# A nanobody against an alpha/beta fold hydrolase

The target is an alpha/beta fold hydrolase from Limosilactobacillus fermentum.

Target sequence: MELRADDGLRLNYQVVGHGQSLVFIHGFGGYQQVWTCQVEYFTSHGYQVVTYDQRNHGASQFDPNLDSIHRLSRDLQELLALPTITPPS

Starting nanobody, numbered sequentially along the chain: QVQLVESGGGLVQAGGSLRLSCAASGSDLSYYDVGWYRQAPGKQRELVAVIYSDGGTYYADSVEGRSTISSDNAKNTVYLQLSSLKPEDTAVYYCNALDFTPGEGLLVFAYWGQGTQVTVSS

A model of the two together, with the target as the first chain:
């Protein structure tokens, strides 16, 4: 799946399962597939699991001007606006 | 666990103002990035504004110049002040709180409130 951030950058993400949302975020130098076992475990236990490749990682696009943790936080905030991610429980 | 309760919605005439509140219990909101979202009937949710844990702010273009997001740490509450309201601002407004710390692999719970209805009449 692909999110287009408000600055036009494309982010690769995955949403699996239903229920309360858990977001697993890779560390710098990583990618979303590091969470494959956690995705399998929590989706089988009644959670919705969200993973994504942060900008400059994995299948997400490169932003040569990335200089702010606010942009990374906003990427997640924009991701959580998607209709496939469960709204308030 | 963090519990969030939105309030301050209601019926208001176009051109009016409202202050929405996102009150938290169970944890200190000052450690979180807090976002306000809205969803109008039949539309996608959209991000409206963010206040980051360091005090920085972000506003979506649709509300730039007509909104202010702020925090009152003593009340563990984040506010969204909306002014110059238009009928197209009619929506259910939600807040969330994210404990976002980039650089290390982590688990983040997406904590959401129940929403507060804003209705703007012409």

All structures and binding changes described here are computed predictions, not experimental observations.

## The contacts of CDR2 and CDR3

The first candidate carries Y52K and F100I. In the starting design, which serves as the reference, binder Tyr52 lies against target His70 and Ser73 and hydrogen-bonds to the His70 backbone, while binder Phe100 contacts target Ile25, Leu72, Ser73 and Leu76. The modelled interaction gets much weaker. Lys52 only grazes Ser73, and Ile100 has no lasting contact. Lost packing at either position could be responsible.

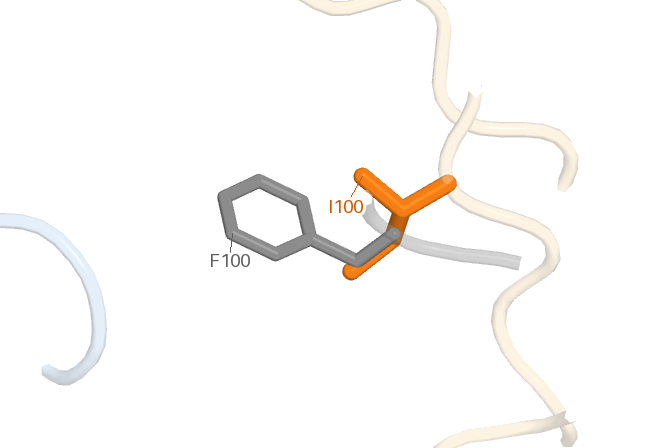
F100I, with the old binder overlaid on the new pose, the old side chain gray and the new orange; target residues, blue in other close-ups, are too distant to appear. Dashes in these pictures mark polar contacts in a single prediction; the description keeps to bonds found in a majority of the models.

D99L and E104D alter CDR3, where Asp99 has no steady partner and Glu104 brushes target Ile25, His26 and Gly27. The pair is predicted to impair binding. Neither new residue holds a contact, and binder Leu107 leaves target Leu22, suggesting an indirect effect on loop shape.

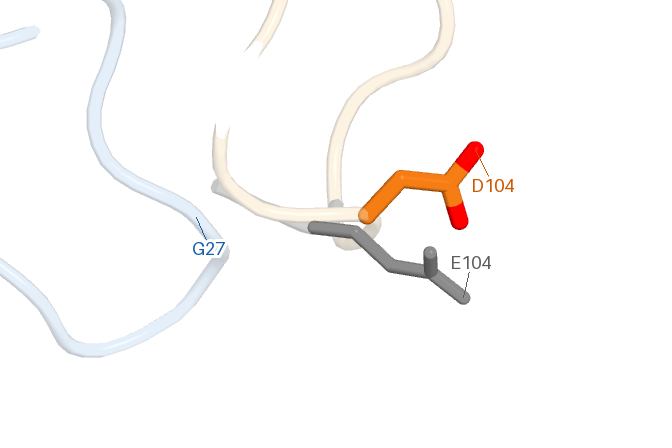
E104D beside target Gly27.

D54F and G103F replace two hydrogen-bonding residues: binder Asp54 bonds to target His70, and binder Gly103 pairs backbone to backbone with target Phe28. A large destabilization of the complex is predicted. Both bonds disappear, although Phe54 still rests on His70 and Phe103 reaches target Phe24 and Trp35. The added nonpolar contact apparently cannot make up for them.

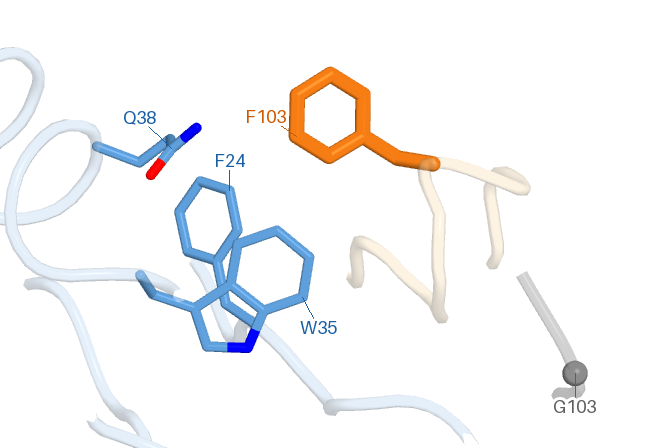
G103F with target Phe24, Trp35 and Gln38, the old binder overlaid on the new pose.

N96Q lengthens a binder side chain that hydrogen-bonds to target Gln77, and F100V removes the ring lying against target Ile25, Leu72, Ser73 and Leu76. Together they are predicted to impair binding severely. The nanobody cannot be placed reliably, so no contacts explain the result.

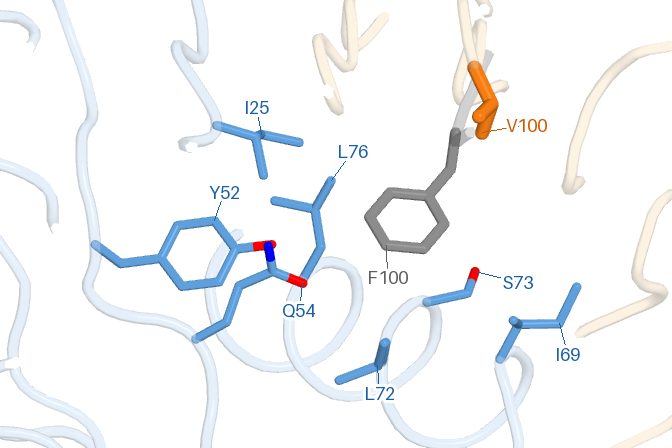
F100V, overlaid on the reference pose, with target Ile25, Tyr52, Gln54, Ile69, Leu72, Ser73 and Leu76.

The next candidate combines D33A, Y52I, Y58D and V108F. Binder Asp33, Tyr52 and Tyr58 hydrogen-bond to target Ser73, His70 and Asp6, respectively; binder Val108 pairs with the backbone of target Val23 and touches Ile25. The modelled interaction becomes far weaker, and its geometry is uncertain. Repulsion between the new Asp58 and target Asp6 is one of several possible causes.

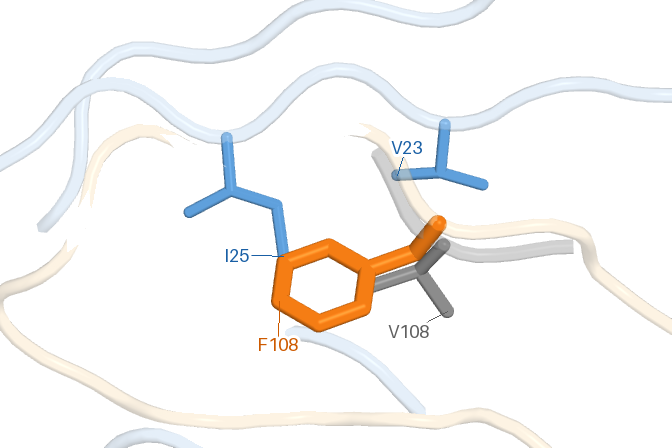
V108F with target Val23 and Ile25.

Y52R and Y58I remove two CDR2 rings, the first lying on target His70 and Ser73, the second on target Arg74 with a bond to Asp6. They are predicted to destabilize the complex greatly. Arg52 merely skims Ser73, as Ile58 does Arg74, and binder Tyr37 loses its bond to the backbone of target Gln77. Like lysine earlier, arginine at 52 may be poorly suited to a surface bearing Arg74.

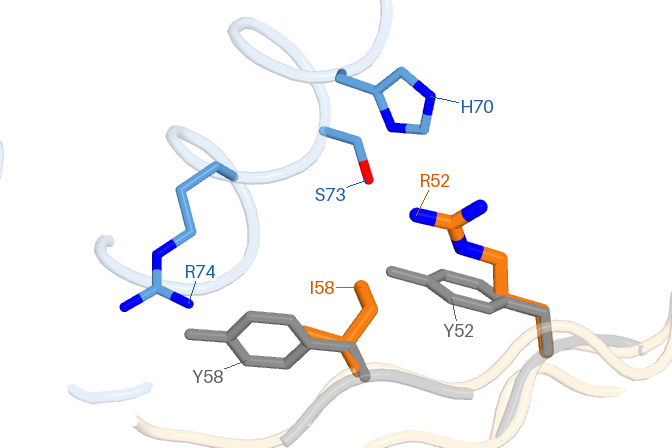
Y52R and Y58I with target His70, Ser73 and Arg74, the old binder overlaid on the new pose.

## CDR1 and the tip of CDR3

D33N, G35Y, P102W and L106W come together. In CDR1, Asp33 bonds to target Ser73 and Gly35 lightly touches target Gln77. In CDR3, Pro102 meets target Phe28 and Ile69, and Leu106 pairs with target Ile25. Predicted binding is sharply impaired. No dependable arrangement emerges, perhaps because three large rings crowd the interface.

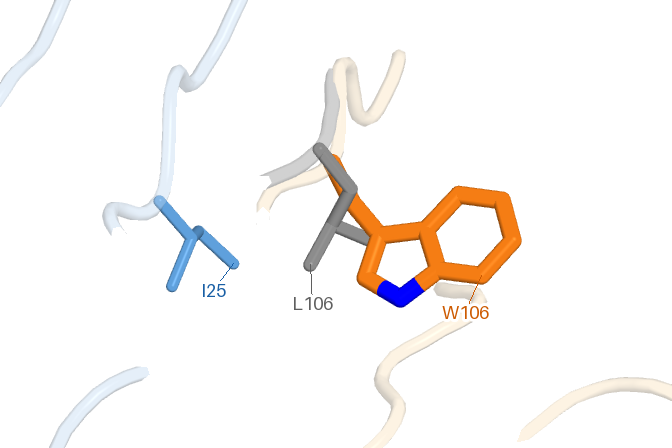
L106W beside target Ile25.

F100H and G103H put histidines in place of the ring on target Ile25, Leu72, Ser73 and Leu76 and the glycine bonded to target Phe28. The result is a much weaker modelled interaction. His100 finds no stable partner, His103 trades the backbone bond for contact with Leu72, and binder Pro102 shifts toward the patch that Phe100 occupied. The loop tip seems to rearrange.

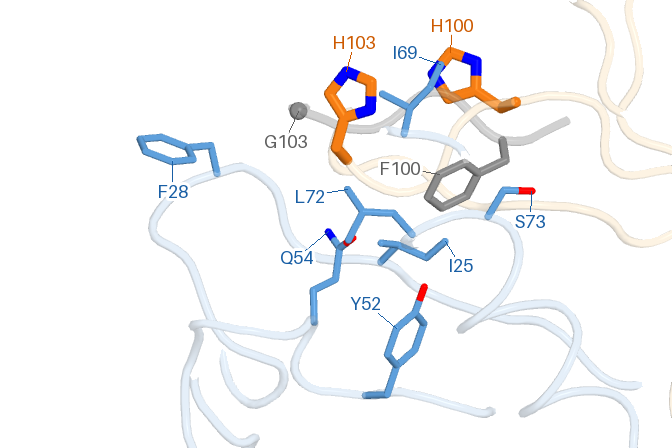
F100H and G103H with target Ile25, Phe28, Tyr52, Gln54, Ile69, Leu72 and Ser73.

## The target strand at Phe24 and helix at His70

G35S adds a hydroxyl near target Gln77, while L107V shortens a side chain touching target Leu22 and Phe24. Predicted binding is essentially unchanged, and the starting design remains the reference. Ser35 hydrogen-bonds to Gln77, but binder Leu98 loses contact with that residue; Val107 keeps Phe24 and exchanges Leu22 for target Trp35. Gains and losses plausibly cancel.

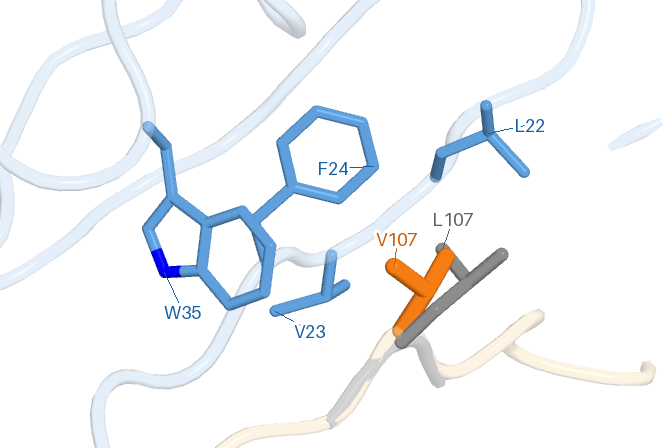
L107V with target Leu22, Val23, Phe24 and Trp35.

Y52V and P102V replace the tyrosine on target His70 and Ser73 and the proline on target Phe28 and Ile69. The complex is predicted to be strongly destabilized, with no trustworthy pose to inspect. Valine may be too short at 52, or the loop may need proline's rigidity.

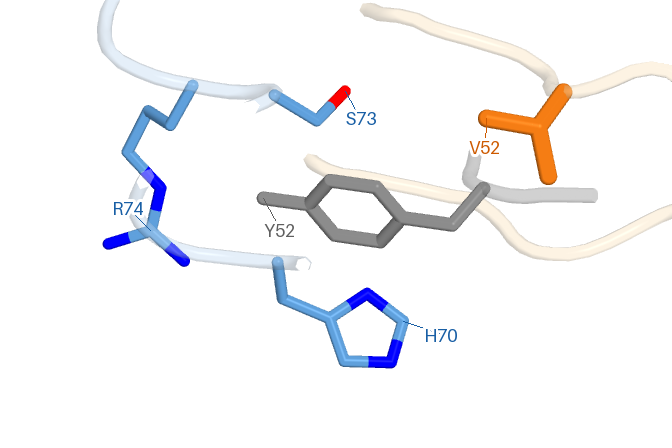
Y52V with target His70, Ser73 and Arg74.

Y58H changes the ring that bonds to target Asp6 and leans on Arg74, and L107I reshapes the side chain on target Leu22 and Phe24. The modelled interaction gets stronger, and this candidate becomes the reference. His58 keeps a ring against Arg74 and hydrogen-bonds to it, and binder Tyr52 also gains a bond to that arginine. Ile107 reaches target Trp35 while, unlike valine, retaining Leu22. Either the polar network or the broader nonpolar contact could supply the gain.

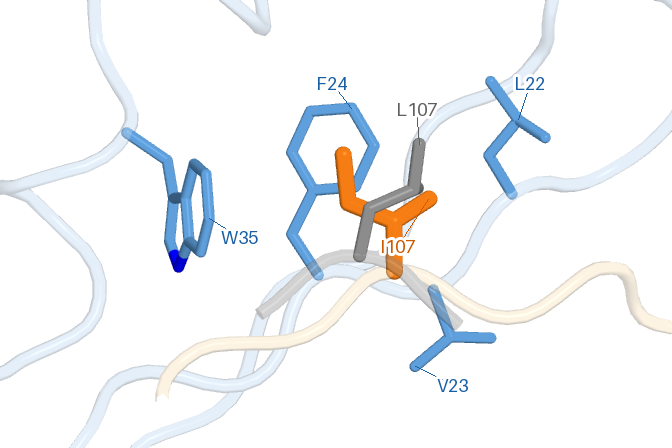
L107I with target Leu22, Val23, Phe24 and Trp35.

Y52L, G56D, L106V and F109I follow. Binder Tyr52 engages target His70, Ser73 and Arg74, and binder Gly56 just reaches His70; binder Leu106 and Phe109 lie on target Ile25 and Leu22, respectively. The set is predicted to improve binding, and all four mutations join the reference. Leu52 preserves packing on His70 and Ser73 without tyrosine's hydrogen bonds, Asp56 settles against His70, and Val106 and Ile109 keep their predecessors' contacts. Framework Arg45 gains bonds to the backbone of target Leu80 and Leu82. Position 52 thus appears to need a well-fitting side chain more than an aromatic one, though no single mutation can be credited.

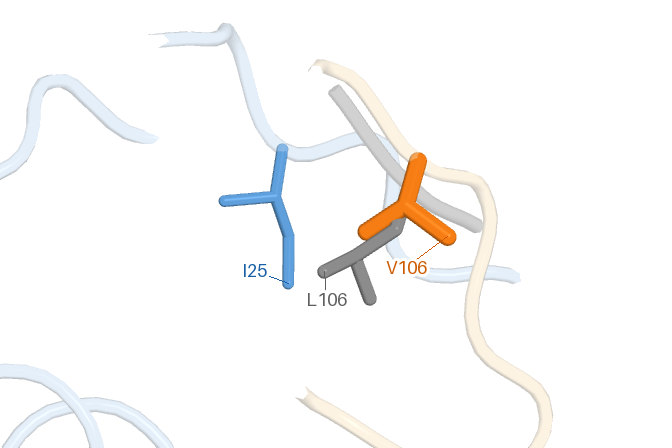
L106V beside target Ile25.

L98N replaces a leucine resting on target Leu76, Gln77 and Leu80, while G105S replaces a glycine loosely touching target Ile25, His26, Gly27 and Trp35. These mutations are predicted to stabilize the complex and are carried into the reference. Ser105 fits against His26 and Trp35 and hydrogen-bonds to the Gly27 backbone. Asn98 makes only faint contact, and binder Arg45 loses its recent bonds, so the serine's interactions may outweigh losses elsewhere.

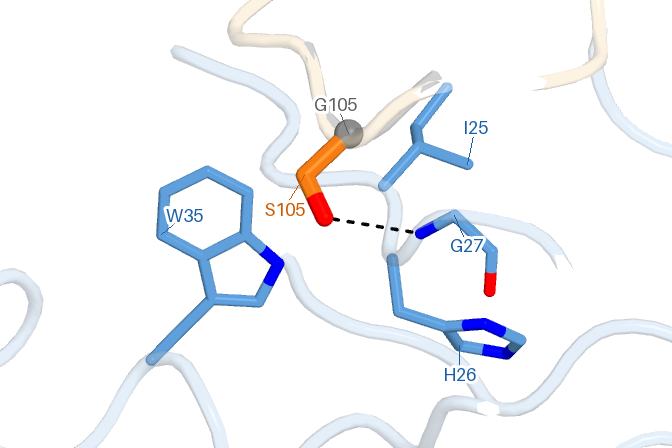
G105S with target Ile25, His26, Gly27 and Trp35.

## The backbone pairing at target Val23

L52N, D54E, V108D and I109T span both regions. Binder Leu52 and Asp54 meet target His70, binder Val108 pairs with target Val23, and binder Ile109 covers target Leu22. The modelled interaction weakens greatly, leaving the pose unresolved. Three nonpolar side chains turn polar at once, which would probably make them costly to bury.

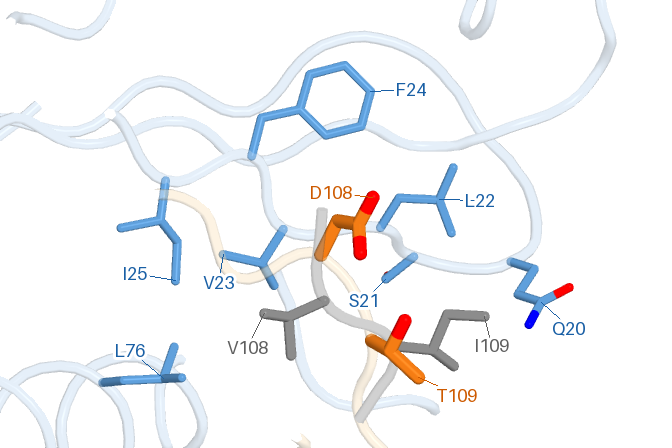
V108D and I109T, overlaid on the reference pose, with target Gln20, Ser21, Leu22, Val23, Phe24, Ile25 and Leu76.

G35I enlarges the glycine beside target Gln77, and V108A trims the valine paired with target Val23. This candidate is predicted to impair binding substantially. Ala108 keeps the backbone bond, while Ile35 presses on Gln77 and binder Tyr37 loses a hydrogen bond to that residue. Crowding at Gln77, reduced nonpolar bulk at 108, or both may be responsible.

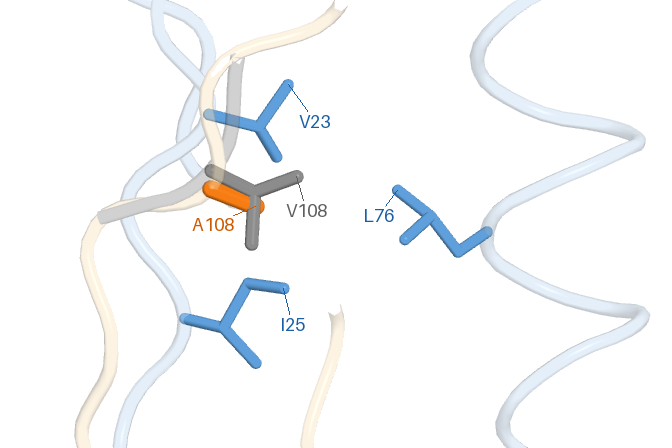
V108A with target Val23, Ile25 and Leu76.

Another candidate joins D56S, N98D, G103P and V108A. Binder Asp56 touches target His70, binder Asn98 grazes target Leu76, Gln77 and Leu80, and binder Gly103 and Val108 bond to the backbones of target Phe28 and Val23. The prediction is a greatly destabilized complex. Ser56 and Asp98 gain hydrogen bonds to His70 and Gln77, and Ala108 stays paired, but the Phe28 bond vanishes. Proline, with its constrained backbone and no amide hydrogen, may distort the loop tip, although Ala108 could share the blame.

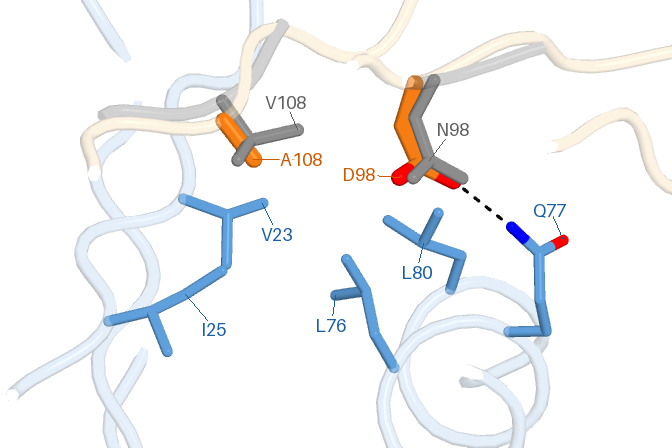
V108A and N98D with target Val23, Ile25, Leu76, Gln77 and Leu80.

F100V and V108S shrink the phenylalanine that now contacts target Ile25, Ser73 and Leu76 and the valine paired with target Val23. The modelled interaction gets far weaker. Val100 keeps Ile25 and Leu76 but loses Ser73, while binder Pro102 and Ser105 slip from target Phe28 and His26. Ser108 retains the backbone bond, suggesting that this pairing is insufficient without suitable side chains along the loop.

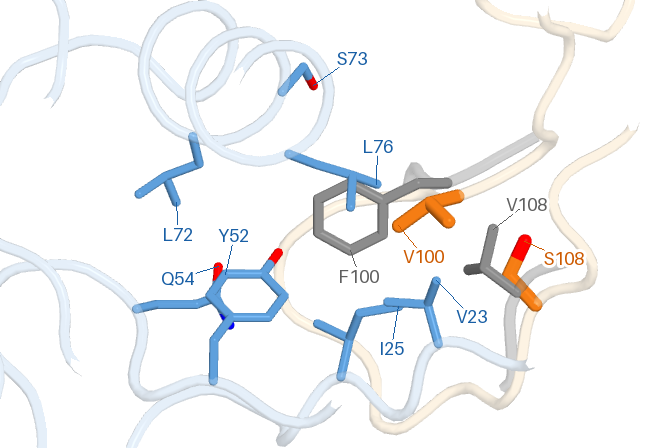
F100V and V108S with target Val23, Ile25, Tyr52, Gln54, Leu72, Ser73 and Leu76.

## The interface as a whole

The best design carries Y52L, G56D, Y58H, L98N, G105S, L106V, L107I and F109I, which together are predicted to improve binding greatly over the start.

Its sequence: QVQLVESGGGLVQAGGSLRLSCAASGSDLSYYDVGWYRQAPGKQRELVAVILSDGDTHYADSVEGRSTISSDNAKNTVYLQLSSLKPEDTAVYYCNANDFTPGESVIVIAYWGQGTQVTVSS

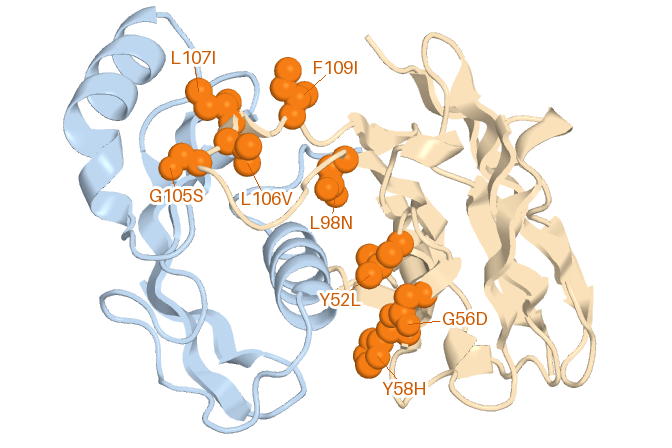
The final complex, with the target pale blue, the binder pale orange and the side chains that differ from the start as orange spheres.

The predictions favor a CDR3 that runs along the target's strand and following loop, with backbone bonds from binder positions 108, 106 and 103 to target Val23, Ile25 and Phe28. They favor branched nonpolar side chains from 106 to 109, a small hydrogen-bonding residue at 105, and retention of Phe100, Pro102 and Gly103.

Against the target helix, the favored binder offers leucine at 52 and aspartates at 54 and 56 around target His70, and a hydrogen-bonding ring at 58 for target Arg74 and Asp6. Framework Tyr37, Leu47, Val50 and Trp112 cover the region of target Gln77 and Leu80, with binder position 35 kept small.

The predictions disfavor positive charge at 52, bulk at 35, and the replacements tried for Phe100, Gly103 and Val108. Because every candidate combines mutations, these preferences are inferred from recurring patterns. Across them, a new contact seldom pays in the model when established packing and backbone bonds are lost with it.